The target was a DsrE family protein from a Micrarchaeota archaeon, and the binder was a nanobody of 119 residues. The site lay where several of the target's helices and loops met an exposed strand. All the structures and binding outcomes here were estimated by computation, and none has been measured.

The target sequence was: MAKMTVVIGSNEPEKAWNAFRFANLALEKKDSVTVFLMNSGVECLVDTGKFNVKTLSEKFESGGGKVLVCGTCIKSRNMDKVCDISNMETFYNLLMESDKPVYF

The starting nanobody was: QVQLVESGGGLVQAGGSLRLSCAASGSIDYILAAGWYRQAPGKQRELVAAISSRDTTHYADSVKGRFTISRDNAKNTVYLQMNSLKPGDTAVYYCNLAAVIDFEVRFYWGQGTQVTVSS

Predicted complex (target, then binder):
């Protein structure tokens, strides 16, 4: 049983889709899994028909996974009310506590 | 607690229009993505339209050019404008939101609203 962090750093549907497929597999393996969305990756939770990332991420959350977002990355894109400091400290602590950080 | 309230469904003649609304009540910080899905009797639920936080849209082929998804972030509301309705559009329509609360993504479904298109 490992503590895994999966980072999604870009809004590329196939990458995000595979990231959540992998994250769901890790949950099935009884790992503790957190997905962290940053950069344009905060935009990735969309079903397109071909790559249904929102559906997979909902499955991941219902399976006990946690999806966290970079607040600064959201603020810079169209949401102007988010605290910056806790996001960077949260990301640092998440990675420092992880056994297996994976970047997509 | 967050609840989604769908409205705007009903009975309409073929060729008519309806506007569905999906309003989130409660405290959410952002809507990252939204979608409208529909399920007709005996069929699987299917994606109708999706919209991202950057207003990039996707549509099922069967509704392209007739349906438009939009959102109003100030009201935490997502809309589906349905024009040129056909009997084949008859279904229960569900909205789904991917929303942020305290930097965590949560997923919410509406209870569904019936759309019936008569010939």
């Amino acid at each position: 049983m490992a503590k895994m962090t999966v980072v999604i750093g870009s809004n590329e549907p196939e990458k995000a889709w595979n990231a959540f497929r992998f994250a769901n597999l890790a949950l099935e393996k009884k790992d503790s899994v957190t997905v962290f969305l940053m950069n344009s990756g905060v935009e990735c939770l969309v079903d397109t028909g071909k790559f249904n990332v929102k559906t997979l991420s909902e499955k991941f959350e219902s399976g006990g996974g946690k999806v966290l977002v970079c607040g600064t990355c959201i603020k810079s894109r169209n949401m102007d009310k988010v605290c910056d400091i806790s996001n960077m400290e949260t990301f640092y602590n998440l990675l420092m506590e992880s056994d297996k950080p994976v970047y997509f | 607690q967050v609840q989604l309230v769908e409205s705007g469904g009903g009975l309409v003649q073929a060729g008519g229009s309806l506007r569905l609304s999906c309003a989130a009540s409660g405290s959410i910080d952002y809507i990252l993505a939204a979608g409208w899905y529909r399920q007709a009797p005996g069929k699987q639920r299917e994606l109708v339209a999706a919209i991202s936080s950057r207003d990039t849209t996707h549509y099922a082929d069967s509704v392209k050019g007739r349906f438009t998804i939009s959102r109003d972030n100030a009201k935490n509301t997502v809309y589906l404008q349905m024009n040129s309705l056909k009997p084949g559009d008859t279904a229960v329509y569900y909205c789904n939101l991917a929303a942020v609360i305290d930097f965590e993504v949560r997923f919410y479904w509406g209870q569904g609203t019936q759309v019936t298109v008569s010939s």

Numbering runs sequentially along each chain, with no antibody scheme. At the outset, the nanobody's CDR3 paired backbone to backbone with the target's strand at V67 and V69 and lay against the helix running through K54 and E61. CDR1 covered the target's L45 and I74, and CDR2 reached its E43. Each round made one or more swaps in the incumbent, the best nanobody so far.

We begin with D29L in CDR1, where the aspartate had no lasting contact with the target. According to the structural model, the swap decreased binding. The leucine only grazed the target's N78, so it probably left a greasy side chain exposed for little return.

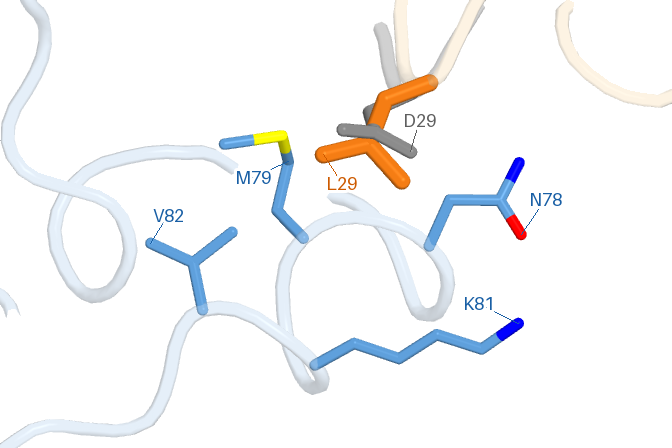
D29L is shown near the target's N78 and M79, with the old side chain gray, the new one orange and the target's residues blue. These views use one predicted model apiece and draw its polar contacts as dashes; some don't hold up in repeat predictions, and the text doesn't count them.

Round two made R54T in CDR2. The arginine had rested on the target's E43, close to the positive charge of its R77. Modelled in complex, the variant was seemingly a stronger binder, and it became the incumbent. Threonine stayed against E43 and added a hydrogen bond to it. That bond and the relief of charge repulsion likely both helped.

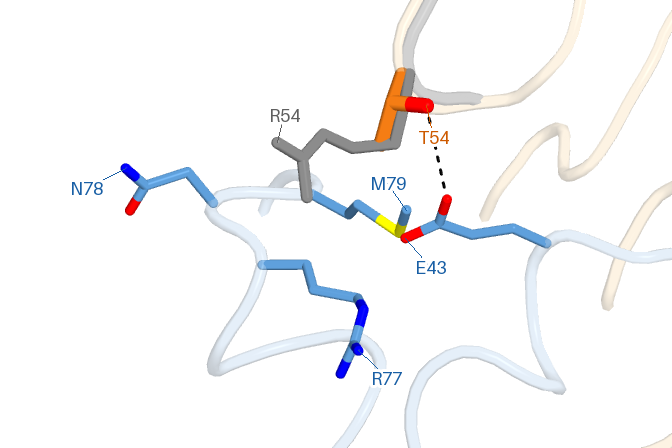
R54T is shown with the target's E43 and R77.

Round three combined S52R+V100Y+E104D. In CDR2, S52 had brushed the target's E43 and V46. In CDR3, V100 had touched the target's V69, while E104 lay on its K66 and L68, near the like charge of E61. Predicted binding came out far weaker than for the incumbent. The model could not place the nanobody reliably, so there were no new contacts to interpret and no single swap to blame.

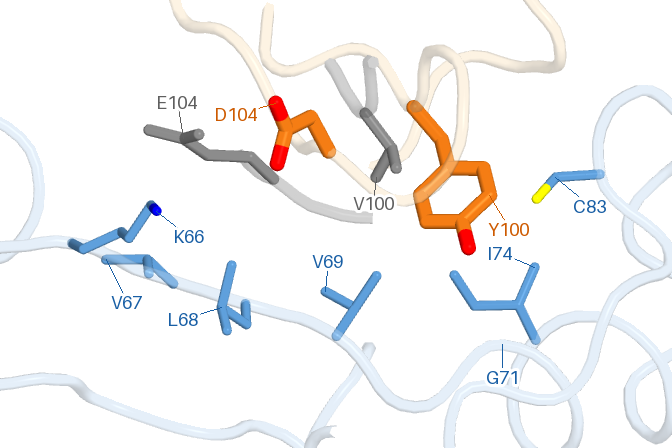
E104D and V100Y, laid onto the earlier design's pose, are shown with the target's K66, L68 and V69.

Next came D29E+E104D+R106K. D29 had no stable partner, E104 lay on the target's K66 and L68, and R106 in CDR3 just reached its E61. The computed verdict was strongly unfavorable. E29 still found no partner, but D104 and K106 formed salt bridges with the target's K66 and E61, and framework Y37 gained a hydrogen bond to its K54. However, position 104 no longer covered L68, and the binder's V105 left the target's L45. Exposed salt bridges may have been poor payment for that nonpolar contact.

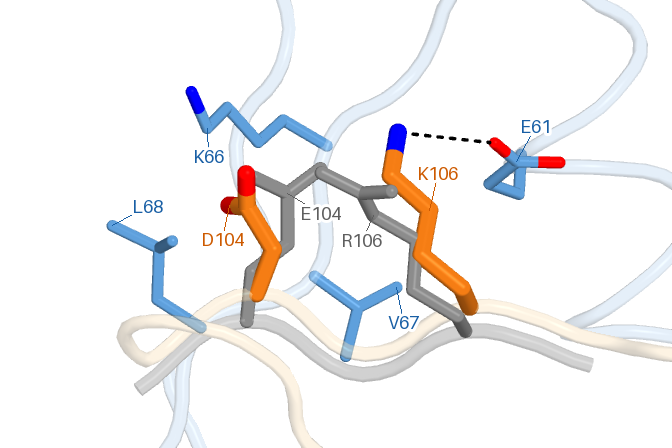
E104D and R106K are shown with the target's E61, K66 and L68.

Round five was F103W in CDR3. The phenylalanine had sat against the target's G71, I85 and N87, its backbone hydrogen-bonded to V69. Honestly, the mutant looked like a step backward in the model. Tryptophan kept the backbone bond and the N87 contact but lost G71 and I85, suggesting that the larger ring fitted this spot less well.

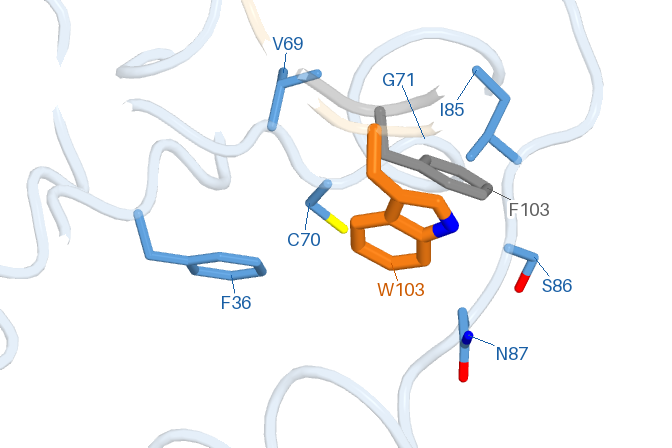
F103W is shown with the target's V69, G71, I85 and N87.

Round six made V100F+E104F+V105W. V100 had touched the target's V69, and E104 its K66 and L68, while V105 lay on L45 and V67 and shared a backbone bond with V67. Checked in silico, this looked like a major downgrade. No dependable pose emerged. Three aromatic rings may have been too much bulk along the paired strand.

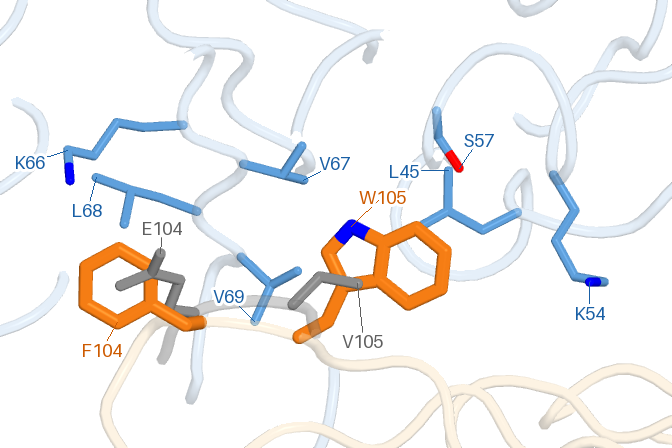
V105W and E104F are shown with the target's L45, K66, V67 and L68.

Then came L32D in CDR1, where leucine had nestled against the target's L45 and I74. The model predicted that the swap sharply decreased binding. It offered no trustworthy pose, but a plausible reason was the cost of stripping water from a carboxylate to press it against a hydrophobic patch.

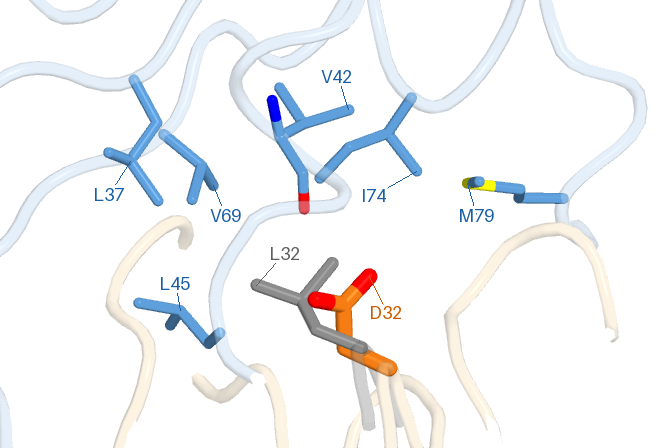
L32D, laid onto the earlier design's pose, is shown with the target's L45, V69 and I74.

Round eight was D29L+Y30E+F107Y. D29 had been free, its neighbor Y30 had leaned on the target's I74, and F107 in CDR3 had spanned the target's L45, K54, S57, E58 and E61. In the modelled complex, the variant appeared a much weaker binder. Neither L29 nor E30 held a contact. Y107 hydrogen-bonded to the target's S57 but gave up L45 and K54, and the binder's E104 slipped off K66. The scattered loss of packing probably outweighed the new bond.

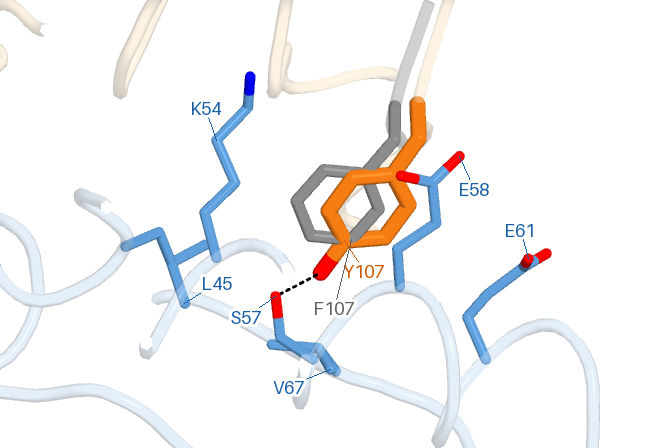
F107Y is shown with the target's L45, K54, S57, E58 and E61.

Round nine paired S52R+F107H. The serine had only skimmed the target's E43 and V46, and the phenylalanine had stretched from its L45 to E61. Predicted binding came out stronger than for the incumbent, so both swaps were carried forward. R52 lay along the target's E43 and V46 and hydrogen-bonded to the E43 backbone. H107 left L45 but kept K54, S57 and E58, bonding to S57 and, through its backbone, to E61. The binder's A50, V105 and R106 also gained contacts, though its L47 left the target's T48. Arginine's reach and histidine's compact polar ring could each have helped.

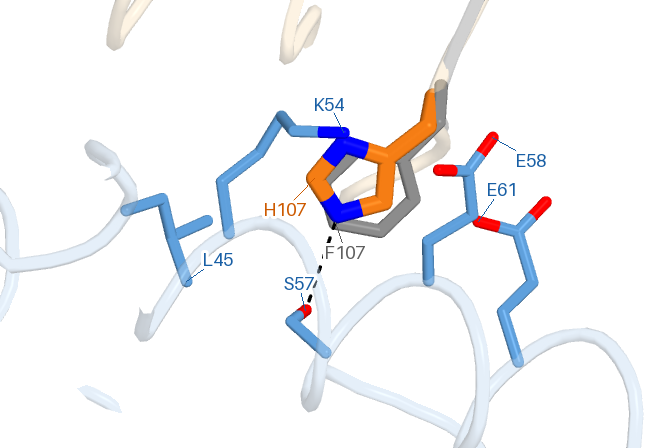
F107H is shown with the target's K54, S57, E58 and E61.

Round ten made S53K+N96Y. S53 in CDR2 had grazed the target's E43 and M79, and N96 in CDR3 had touched its K54. The predicted verdict was unfavorable. K53 reached the target's I74, and Y96 stayed on K54. The binder's H107 traded packing on K54 for E61, its R106 left E61, and its H58 lost a hydrogen bond to the target's T48 backbone. The larger side chains may have nudged their neighbors out of place.

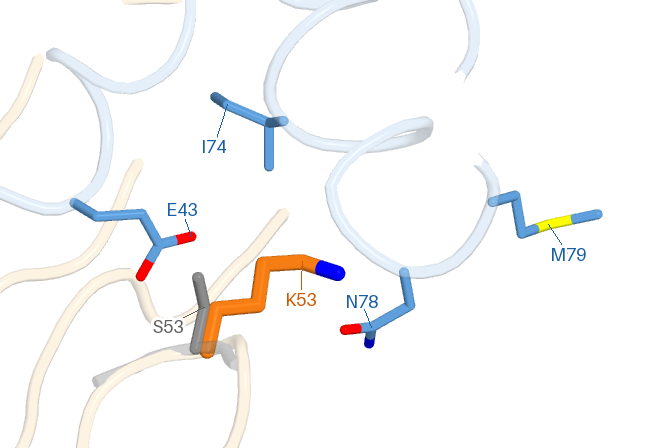
S53K is shown with the target's E43, I74 and M79.

Next was I51L+T54I+A98V. In CDR2, I51 had brushed the target's V46 and T54 had bonded to its E43, while A98 in CDR3 touched its L45. Frankly, the modelled mutant looked like a step back. L51 made no lasting contact, and V98 added the target's K54. I54 touched E43 and R77 but had no hydroxyl to bond with. That missing bond was a likely cost, along with packing lost by the binder's A33, A50 and V105.

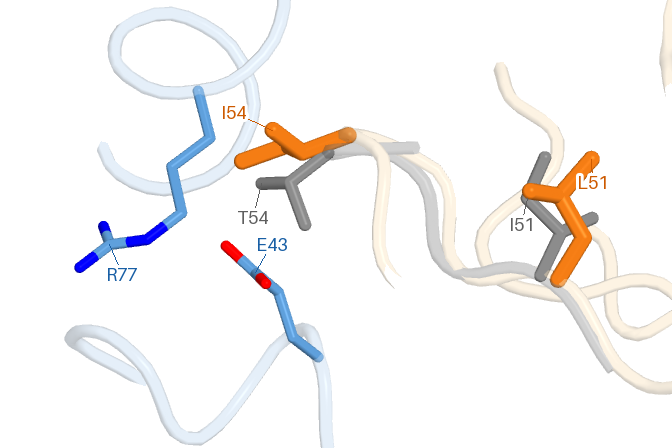
T54I and I51L are shown with the target's E43 and R77.

Round twelve was R106N, where arginine had lain against the target's E61. On computational inspection, it looked like a downgrade. Asparagine still touched E61, while the binder's H58 lost its bond to the target's T48. Removing a positive charge beside a glutamate may have mattered, though the contacts did not clearly explain the result.

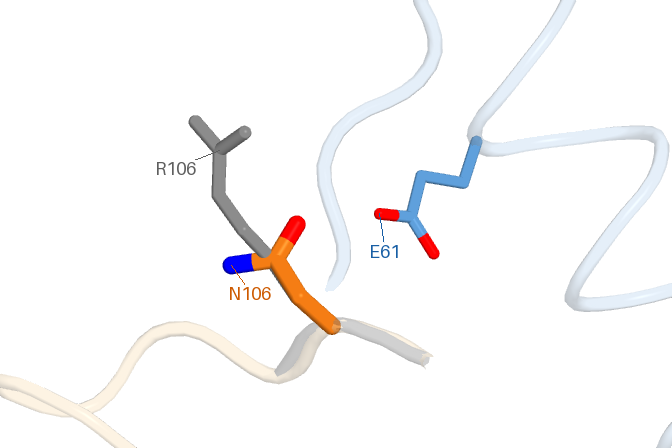
R106N is shown with the target's E61.

Round thirteen combined Y30F+S53R+T54Q. Y30 had rested on the target's I74 and M79, S53 had skimmed E43 and M79, and T54 had bonded to E43. According to the model, the swaps decreased binding. F30 touched the target's I74, D80 and C83, and R53 formed a salt bridge with D80 and a hydrogen bond to the M79 backbone. But Q54 lost the E43 bond, and the binder's H58, A98 and V105 each lost a contact. The gains on one loop seemingly came at the expense of the rest.

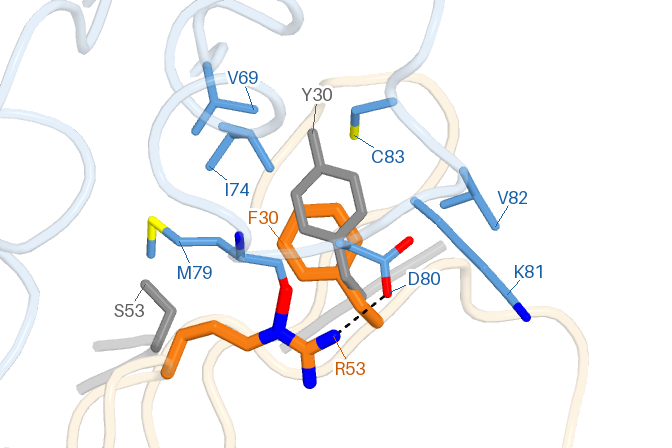
Y30F and S53R are shown with the target's I74, M79, D80 and C83.

Then came Y30I+F103G+H107F. Y30 had covered the target's I74 and M79, F103 its G71, I85 and N87, and H107 had bonded to its S57 and E61. As modelled, the variant seemed a weaker binder. I30 kept both contacts. G103 kept the backbone pairing and added a bond to the target's S86, but had no ring to pack. F107 regained L45 and gave up the histidine's bonds. The loss at either 103 or 107 could have accounted for the drop.

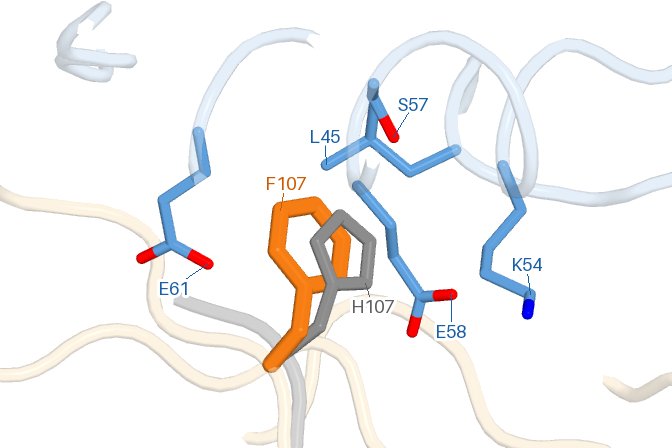
H107F is shown with the target's L45, K54, S57 and E61.

Round fifteen was A33F+R52K+R106V. A33 in CDR1 had touched the target's L45, R52 had engaged its E43 and V46, and R106 its E61. Computed binding came out far below the incumbent's. The pose was too uncertain to read. A ring in an alanine's space may have crowded the interface, but both arginines had gone too.

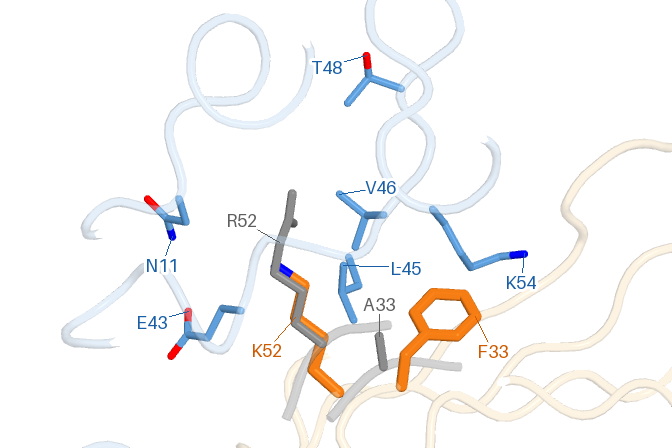
R52K and A33F are shown with the target's E43, L45 and V46.

Round sixteen made S53V+A98L+E104V. S53 had barely reached the target's E43 and M79, A98 had touched L45, and E104 had lain on K66 and L68. The computed verdict was favorable, and all three swaps entered the incumbent. V53 settled on the target's N78 and bonded to it through its own backbone, L98 bridged L45 and K54, and V104 kept both contacts without a charge. The binder's L32 gained the target's V69 as V100 and V105 left it, and A33 left L45. T54 reached the target's R77, and H107 added a bond to E61. Moderate aliphatic side chains plausibly improved the fit, and valine suits a strand, but no swap could be credited alone.

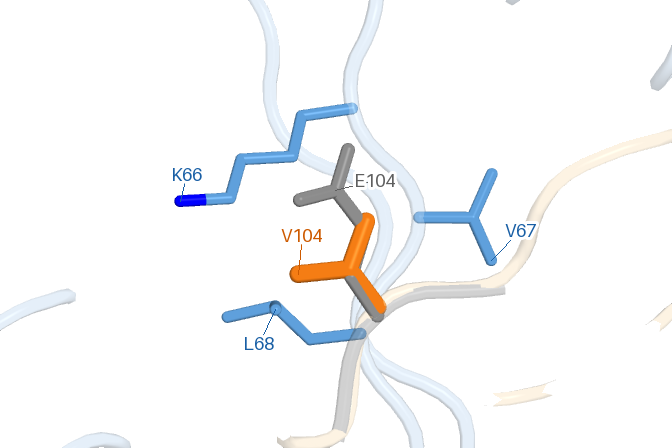
E104V is shown with the target's K66, V67 and L68.

Round seventeen was A50I in CDR2, where alanine had touched the target's V46. Honestly, the mutant looked like a large step backward in the prediction. Isoleucine still touched V46, but framework Y37 lost its hydrogen bonds to the target's D47 and K54. The binder's D55 came near the like charge of the target's D80, and L32 moved from V69 to I74. The extra bulk probably shifted the nanobody on the site.

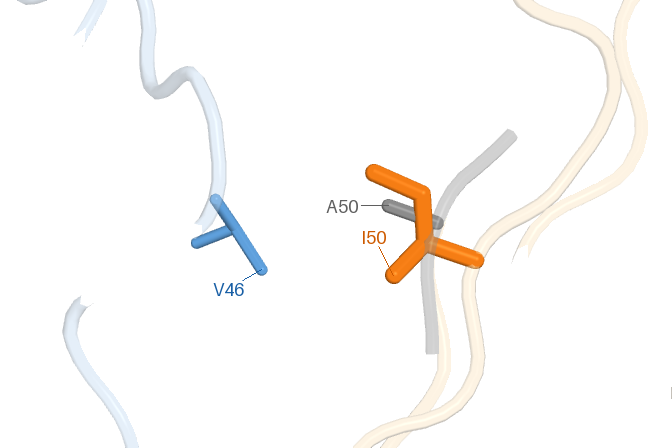
A50I is shown with the target's V46.

The best design overall was therefore the one from round sixteen, carrying S52R+S53V+R54T+A98L+E104V+F107H. It had a confidently modelled interface and was predicted to bind far better than the start.

Its sequence was: QVQLVESGGGLVQAGGSLRLSCAASGSIDYILAAGWYRQAPGKQRELVAAIRVTDTTHYADSVKGRFTISRDNAKNTVYLQMNSLKPGDTAVYYCNLLAVIDFVVRHYWGQGTQVTVSS

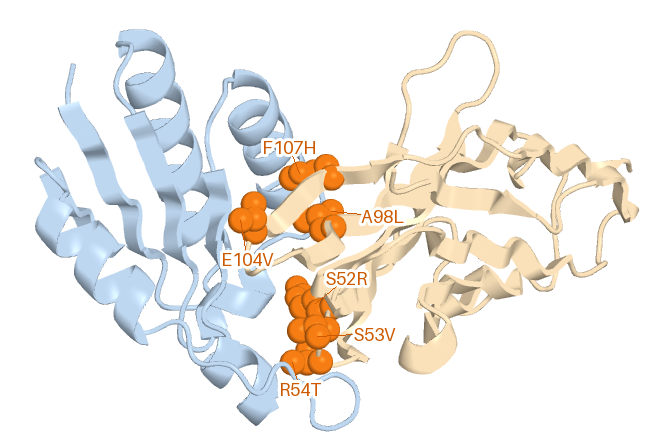
The final complex is shown with the target pale blue, the binder pale orange and the side chains that differ from the start as orange spheres.

So what did this target want? The predictions favored a CDR3 paired with the target's V67 and V69, with phenylalanine at binder position 103 and valines at 104 and 105. They favored leucines at 32 and 98 on the hydrophobic surface around the target's V69 and L45. Polar partners suited the surrounding surface: binder R52 and T54 for the target's E43, Y37 for its D47 and K54, H107 for its S57 and E61, and arginine retained at 106. Valine at 53 met the target's N78. Of these, the residues at 52, 53, 98, 104 and 107 had support only as parts of combinations.

The predictions argued against an acid at binder position 32, extra bulk at 50 or 103, several aromatics along the paired strand, and leucine at 29, where it had almost nothing to touch. They also disfavored designs that gained salt bridges while losing packing or hydrogen bonds elsewhere.